Designing a nanobody against a phage head-tail connector protein

An aspartate on one of the target's helices lies at the heart of this binding site, with glutamates on either side and a hydrophobic patch nearby. The target is the head-tail connector protein of an unclassified Caudoviricetes phage, or possibly one domain of it, and the binder is a 122-residue nanobody. Every structure and binding effect described here is a computational prediction, not a measurement.

Target sequence: MTNYTDYDFYKNIYKGDMPETDFNKVIVRASYEVQKNIFNRDIKGYEDEVQMATCSVADILLKVEQLENKKDTILSNNNLKSESVGDYSRTFDTLGIDNVNVEISNQKEKIKEKLRRYLLHTGLLYRGV

Starting nanobody: QVQLQESGGGSVQAGGSLKLSCAASGRTFSTYSIGWFRQAPGQDREFVATIYRLGYTYYADSVKGRFTISRDNAKNTGYLQMNSLKPEDTAVYYCAATRFGSASRPSSADYWGQGTQVTVSS

In silico complex, binder last:
């Protein structure tokens, strides 16, 4: 699958802040996410909207990756602290995981909001029922 | 199928202004980005400015603040307002239409105009 946009567009048109190395990590997944939500439709006539949408999804996916890494760090600390303060310490670490999971869910909902913002008027999101 | 024709070139003294036009014929170019590129003798074709269908603009660093790109989709025409011209701006200016990809790269252009000469005297 060819990516829907590139770093030149992300940096210079969308005005994104992520470094190119981070963009390269997420651009394939961002393009795939957009492709699924438009049901593999031909984007002819809507290339600008699809590029903007893909850039916004790329930002969100980078944030999700960062949150997933944070969760991994908390889980490692749980293993190291399991006996330090007993149940109190363990309960506190569980709330940290829950807070991160809520934020991941919020970021994934933002993908739908961004797709509607850029693509709703195009008809590309129509589900056909 | 899209044919592009530049106009508005000419000679001016340094500090002067010119406005280039890029008229499209054959089909509407309302679905294309409009770009301007320039080529001085013995140089590679260089990006100047682009305007996307939705109005997003991007400029080469060498022209920021001096040049303004615009478009009128009803007239199938793009414009490049060039102010504070310098001798270094002397070149043949080409209009390009790009449907997909980075409109700042010559390799992404689908259609090219024939070019218009701009000469800036010191």
């Amino acid at each position: 699958m060819t990516n829907y946009t590139d770093y030149d567009f992300y940096k210079n048109i969308y005005k994104g802040d992520m470094p190119e190395t981070d963009f390269n990590k997420v651009i394939v997944r961002a393009s795939y996410e957009v492709q699924k939500n438009i049901f593999n439709r031909d984007i002819k006539g809507y290339e600008d909207e699809v590029q903007m949408a893909t850039c916004s999804v790329a930002d969100i996916l980078l944030k999700v990756e960062q949150l997933e890494n944070k969760k991994d760090t908390i889980l490692s600390n749980n293993n190291l602290k399991s006996e330090s303060v007993g149940d109190y310490s363990r309960t506190f670490d569980t709330l940290g995981i829950d807070n991160v999971n809520v934020e991941i869910s919020n970021q994934k909902e933002k993908i739908k909001e961004k797709l509607r913002r850029y693509l709703l008027h195009t008809g590309l999101l129509y589900r056909g029922v | 199928q899209v044919q592009l024709q530049e106009s508005g070139g000419g000679s001016v003294q340094a500090g002067g202004s010119l406005k280039l036009s890029c008229a499209a014929s054959g089909r509407t170019f309302s679905t294309y980005s409009i770009g301007w590129f320039r080529q001085a003798p013995g140089q590679d074709r260089e990006f100047v400015a682009t305007i996307y269908r939705l109005g997003y603009t991007y400029y080469a660093d060498s022209v920021k603040g001096r040049f303004t790109i615009s478009r009128d989709n009803a007239k199938n025409t793009g414009y490049l307002q060039m102010n504070s011209l310098k001798p270094e701006d002397t070149a043949v200016y080409y209009c390009a239409a790009t449907r997909f990809g980075s409109a700042s790269r010559p390799s992404s252009a689908d259609y090219w105009g024939q070019g218009t000469q701009v000469t800036v005297s010191s």

Numbering runs sequentially along each chain and follows no antibody scheme. The aspartate is target D48, which the binder's CDR2 loop meets through Y52, R53 and L54. From CDR3, binder R99 and R105 form salt bridges with target E47 and D8. Each design makes one mutation in the best binder so far, called the incumbent.

The first design makes L54M in CDR2, where the leucine packs against target D48 and E49 and hydrogen-bonds to D48 through its backbone. The change is predicted to hurt binding. No reliable bound arrangement emerges, so one can only suppose that flexible methionine fits less snugly than branched leucine.

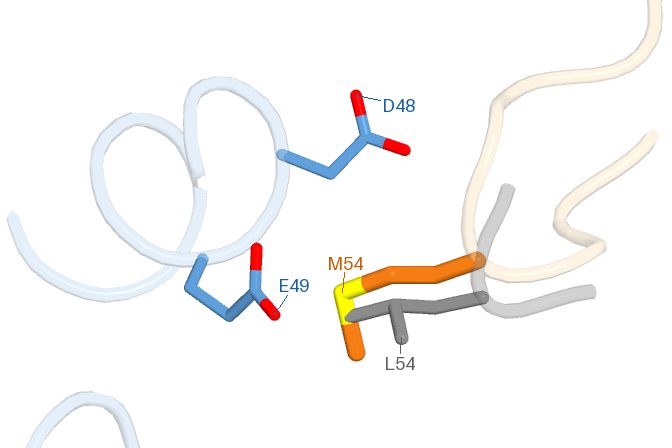
L54M beside target D48 and E49, with the old side chain in gray, the new one in orange and target residues in blue. Only one of the repeated predictions is pictured each time, with dashes for its possible hydrogen bonds; some don't hold up in repeat predictions, and the text doesn't count them.

In CDR3, F100L replaces a phenylalanine that rests on target Y4, I43 and E47. For the binder carrying it, predicted association is strongly favored over the incumbent, and this design takes its place. Leucine lies against target E47 and Q51, and the backbone of binder G101 now hydrogen-bonds to Q51. Binder R99 trades packing on target K44 for a salt bridge with D42, while binder T31 reaches target G45. The smaller side chain probably lets the loop settle more closely.

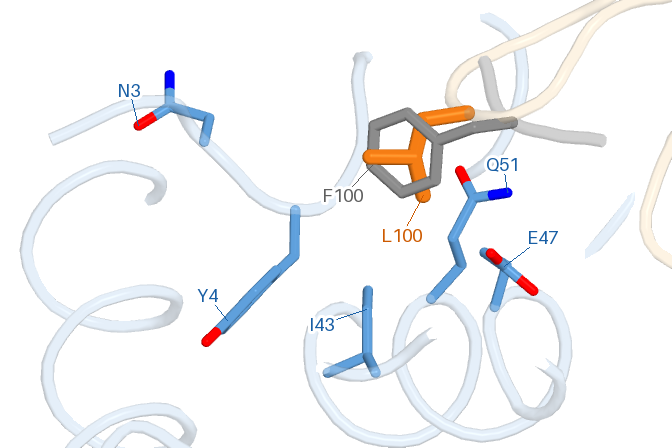
F100L with target Y4, I43, E47 and Q51.

L100E exchanges that leucine, with its contacts to target E47 and Q51, for glutamate. If it is introduced, binding is expected to weaken sharply. The complex can no longer be modelled with confidence. A negative charge beside target E47 is a likely cause, together with the loss of hydrophobic packing.

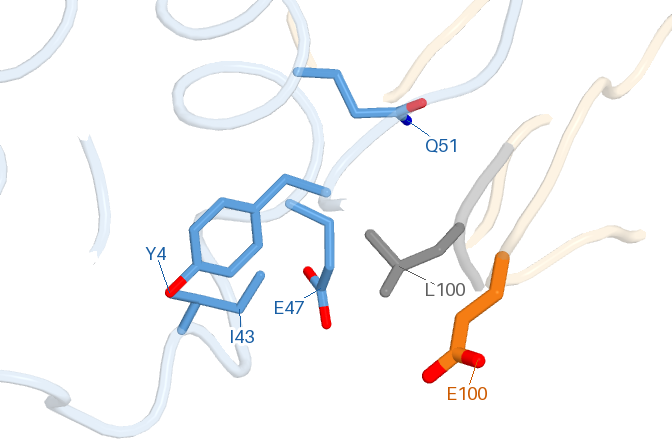
L100E with target Y4, I43, E47 and Q51.

T31D alters a CDR1 threonine that leans on target G45. The model estimates that it diminishes binding. The aspartate only grazes target K44, G45 and E47, although binder R99 regains its packing on K44. Any attraction to the lysine apparently fails to offset lost packing and the nearby acid.

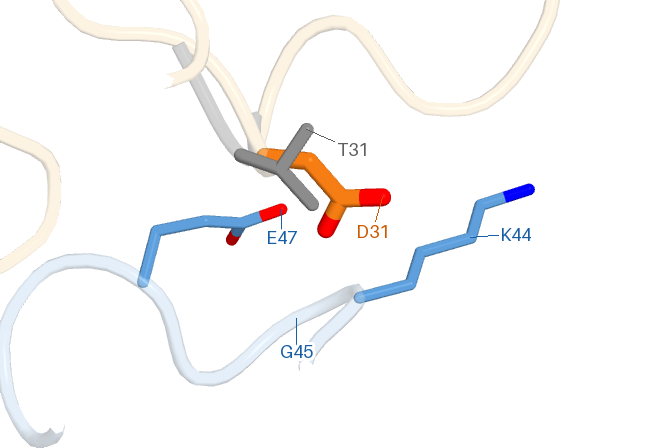
T31D with target K44, G45 and E47.

G101F adds an aromatic ring to the CDR3 glycine whose backbone bonds to target Q51. The change hurts predicted binding. That bond disappears, and phenylalanine finds no lasting partner. Binder R99 loses its salt bridges to target D42 and E47 and lies against the like-charged K44, while binder T31 leaves target G45. A hydrogen bond from binder S102 to target D6 appears, but the loop seems to have been pushed out of place.

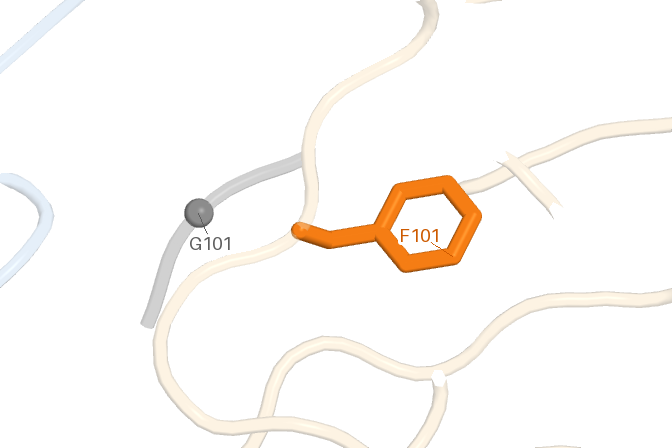
G101F, with the old binder laid onto the new pose and no target residue close enough to draw.

A103G removes the methyl group of a CDR3 alanine that has no stable contact with the target. Association is computed to be favored, and this design, which keeps L100, becomes the incumbent. Glycine makes no stable contact either, and binder T31 loses its packing on target G45. The contacts do not explain the gain, though extra backbone freedom may help the loop.

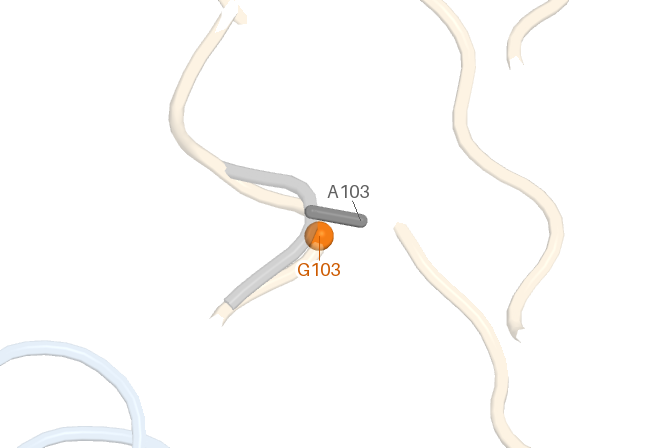
A103G, with no target residue close enough to draw.

G101V puts a branched side chain on the glycine that bonds to target Q51. With valine here, binding is predicted to weaken greatly. The model finds no convincing complex. As with phenylalanine, the loop may lack room for a side chain, or may need a backbone shape that glycine adopts most easily.

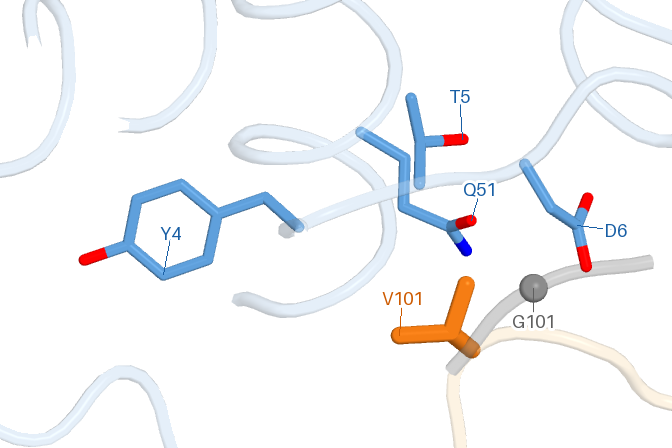
G101V with target Y4, T5, D6 and Q51.

Back in CDR2, Y52V replaces a tyrosine that lies against target F9, I13 and D48. By the model's estimate, binding diminishes. Valine still touches I13 and D48 but misses F9. Binder Y58 also loses its packing on target I13, and the backbone of binder S102 loses a hydrogen bond to target D6. The tyrosine's shape may therefore help to position its neighbors.

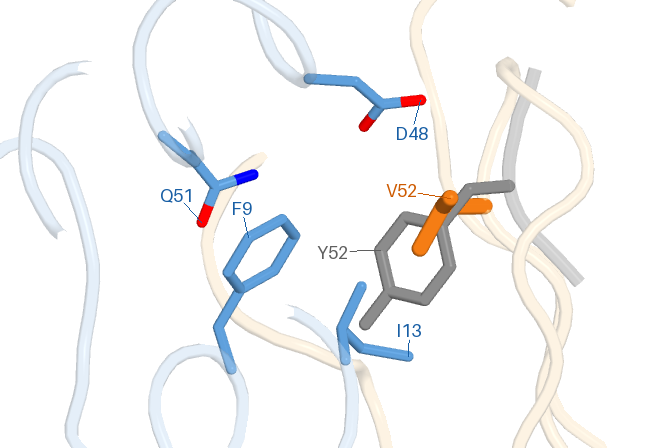
Y52V with target F9, I13, D48 and Q51.

G101L places leucine at the binder's backbone contact with target Q51. The change is predicted to hurt binding severely. Again no dependable pose is found. Leucine suits the adjacent binder position 100, but position 101 appears intolerant of hydrophobic bulk.

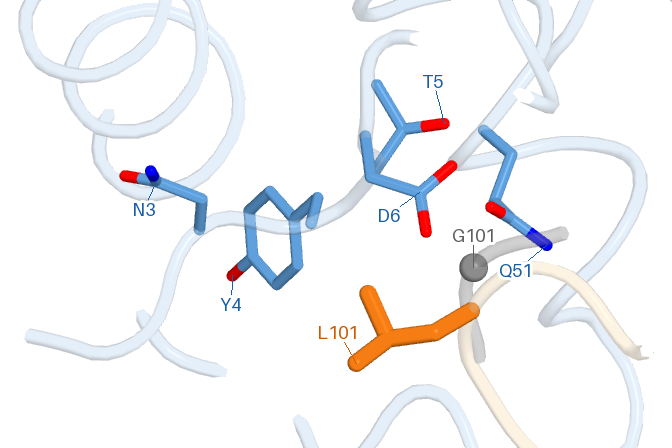
G101L with target N3, Y4, T5, D6 and Q51.

S108N changes a CDR3 serine that only brushes target D6. For this binder, modelled association is favored over the incumbent, so N108 is carried forward with L100 and G103. Asparagine hydrogen-bonds to D6, although binder Y58 no longer packs on target I13. The longer amide side chain probably spans a gap that serine could not.

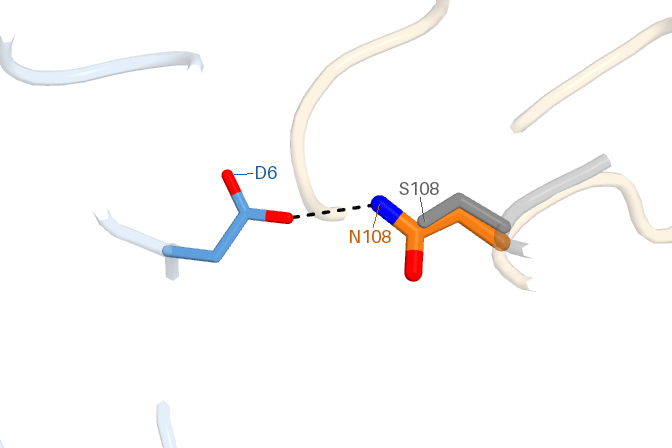
S108N with target D6.

Y52I substitutes isoleucine for the tyrosine on target F9, I13 and D48. If it is introduced, binding is expected to weaken. Isoleucine keeps those partners, and binder R53 gains a salt bridge with D48. However, binder Y58 and S102 lose their hydrogen bonds to target N12 and D6, respectively, and binder L100 loses a contact with target I43 that it has in the incumbent. Touching the same residues seems insufficient to preserve the surrounding fit.

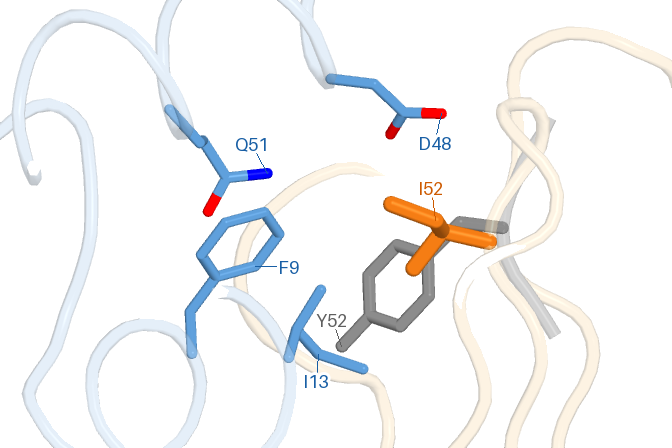
Y52I with target F9, I13, D48 and Q51.

S102R replaces a CDR3 serine that nestles against target D8 and F9 while its backbone bonds to D6. The model estimates a large drop in binding. It yields no trustworthy complex. Although the nearby aspartates could attract arginine, the space is probably too tight for it.

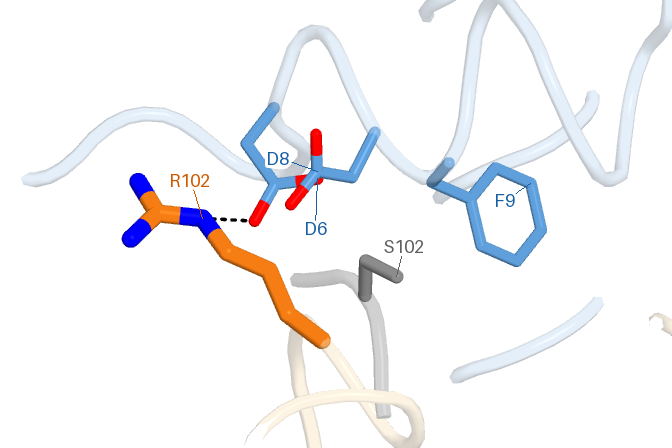
S102R with target D6, D8 and F9.

S102K puts lysine in place of the same serine beside target D6, D8 and F9. This change hurts predicted binding badly. The bound arrangement is again uncertain. Both long, basic side chains suggest that fit outweighs complementary charge here.

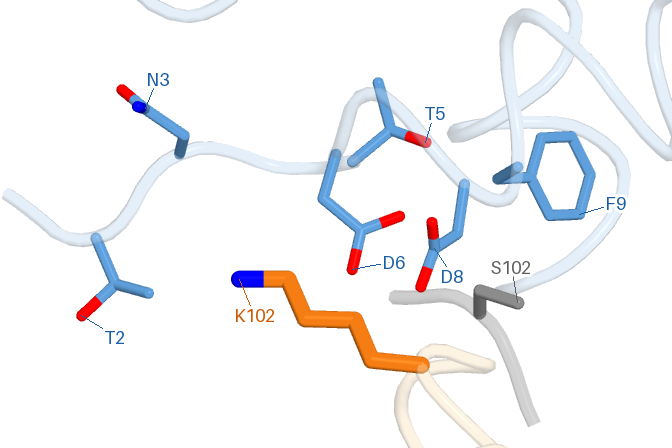
S102K with target T2, N3, T5, D6, D8 and F9.

Y52T brings a small polar residue to the tyrosine's place against target F9, I13 and D48. Predicted association is strongly disfavored relative to the incumbent. Threonine touches I13 and hydrogen-bonds to D48 but loses F9. Binder L100 also lets go of target I43, and binder S102 loses its bond to target D6. The new hydrogen bond appears to be poor compensation for the ring.

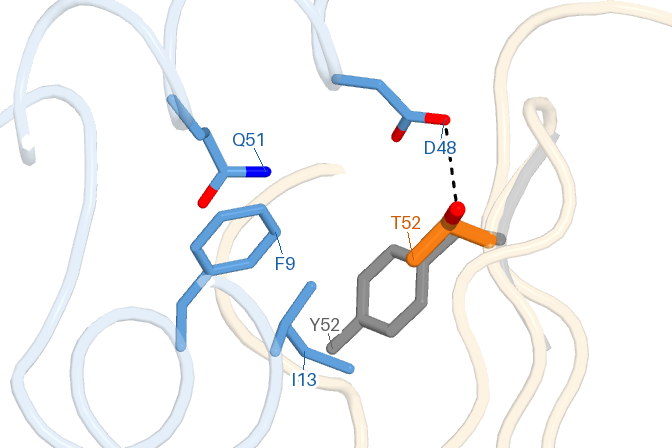
Y52T with target F9, I13, D48 and Q51.

Y52W enlarges the aromatic side chain that meets target F9, I13 and D48. With tryptophan here, binding is expected to weaken greatly. Those contacts persist, and only the packing of binder L100 on target I43 is lost, which hardly explains so large an effect. Since smaller and larger replacements alike fare worse, the site probably selects for tyrosine's particular shape.

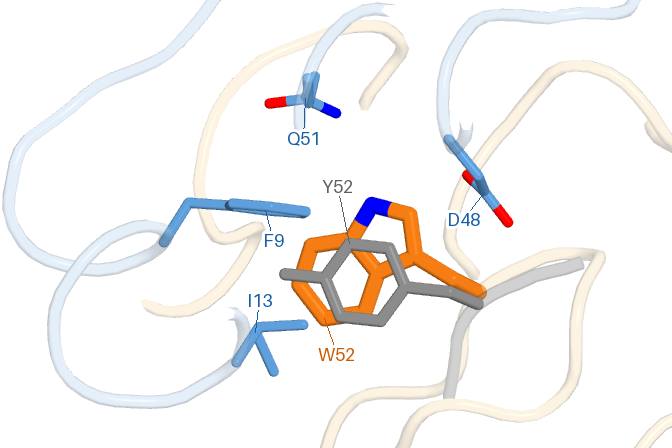
Y52W with target F9, I13, D48 and Q51.

The best design combines F100L, A103G and S108N. It is predicted to bind far better than the starting nanobody, and its interface is modelled with confidence.

Final nanobody: QVQLQESGGGSVQAGGSLKLSCAASGRTFSTYSIGWFRQAPGQDREFVATIYRLGYTYYADSVKGRFTISRDNAKNTGYLQMNSLKPEDTAVYYCAATRLGSGSRPSNADYWGQGTQVTVSS

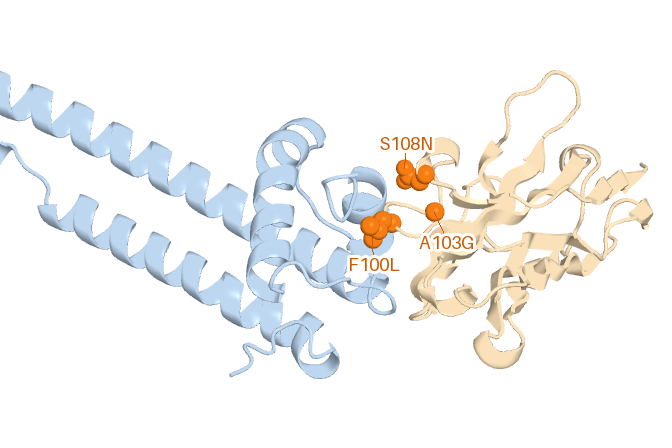
The final complex, with the target in pale blue, the binder in pale orange and the side chains that differ from the start as orange spheres.

Against this target, the predictions favor a CDR2 with tyrosine at 52 over target F9, I13 and D48, and leucine at 54 against D48 and E49. In CDR3 they favor leucine at 100 against target I43, E47 and Q51, glycine at 101 with its backbone bonded to Q51, and a small serine at 102 beside D6, D8 and F9. They also prefer glycine at 103, away from the target, and asparagine at 108 to reach D6.

Several contacts persist without being tested by mutation. Binder R53, R99 and R105 pair with target E49, D42 and E47, and D8, respectively. Binder Y56 covers target I13 and M52, and binder Y58 bonds to target N12. On the binder, the predictions argue against acids at 31 or 100, bulk at 101, long basic side chains at 102, methionine at 54 and replacement of Y52. Although the site is acidic, they favor positive charge only where it appears to fit.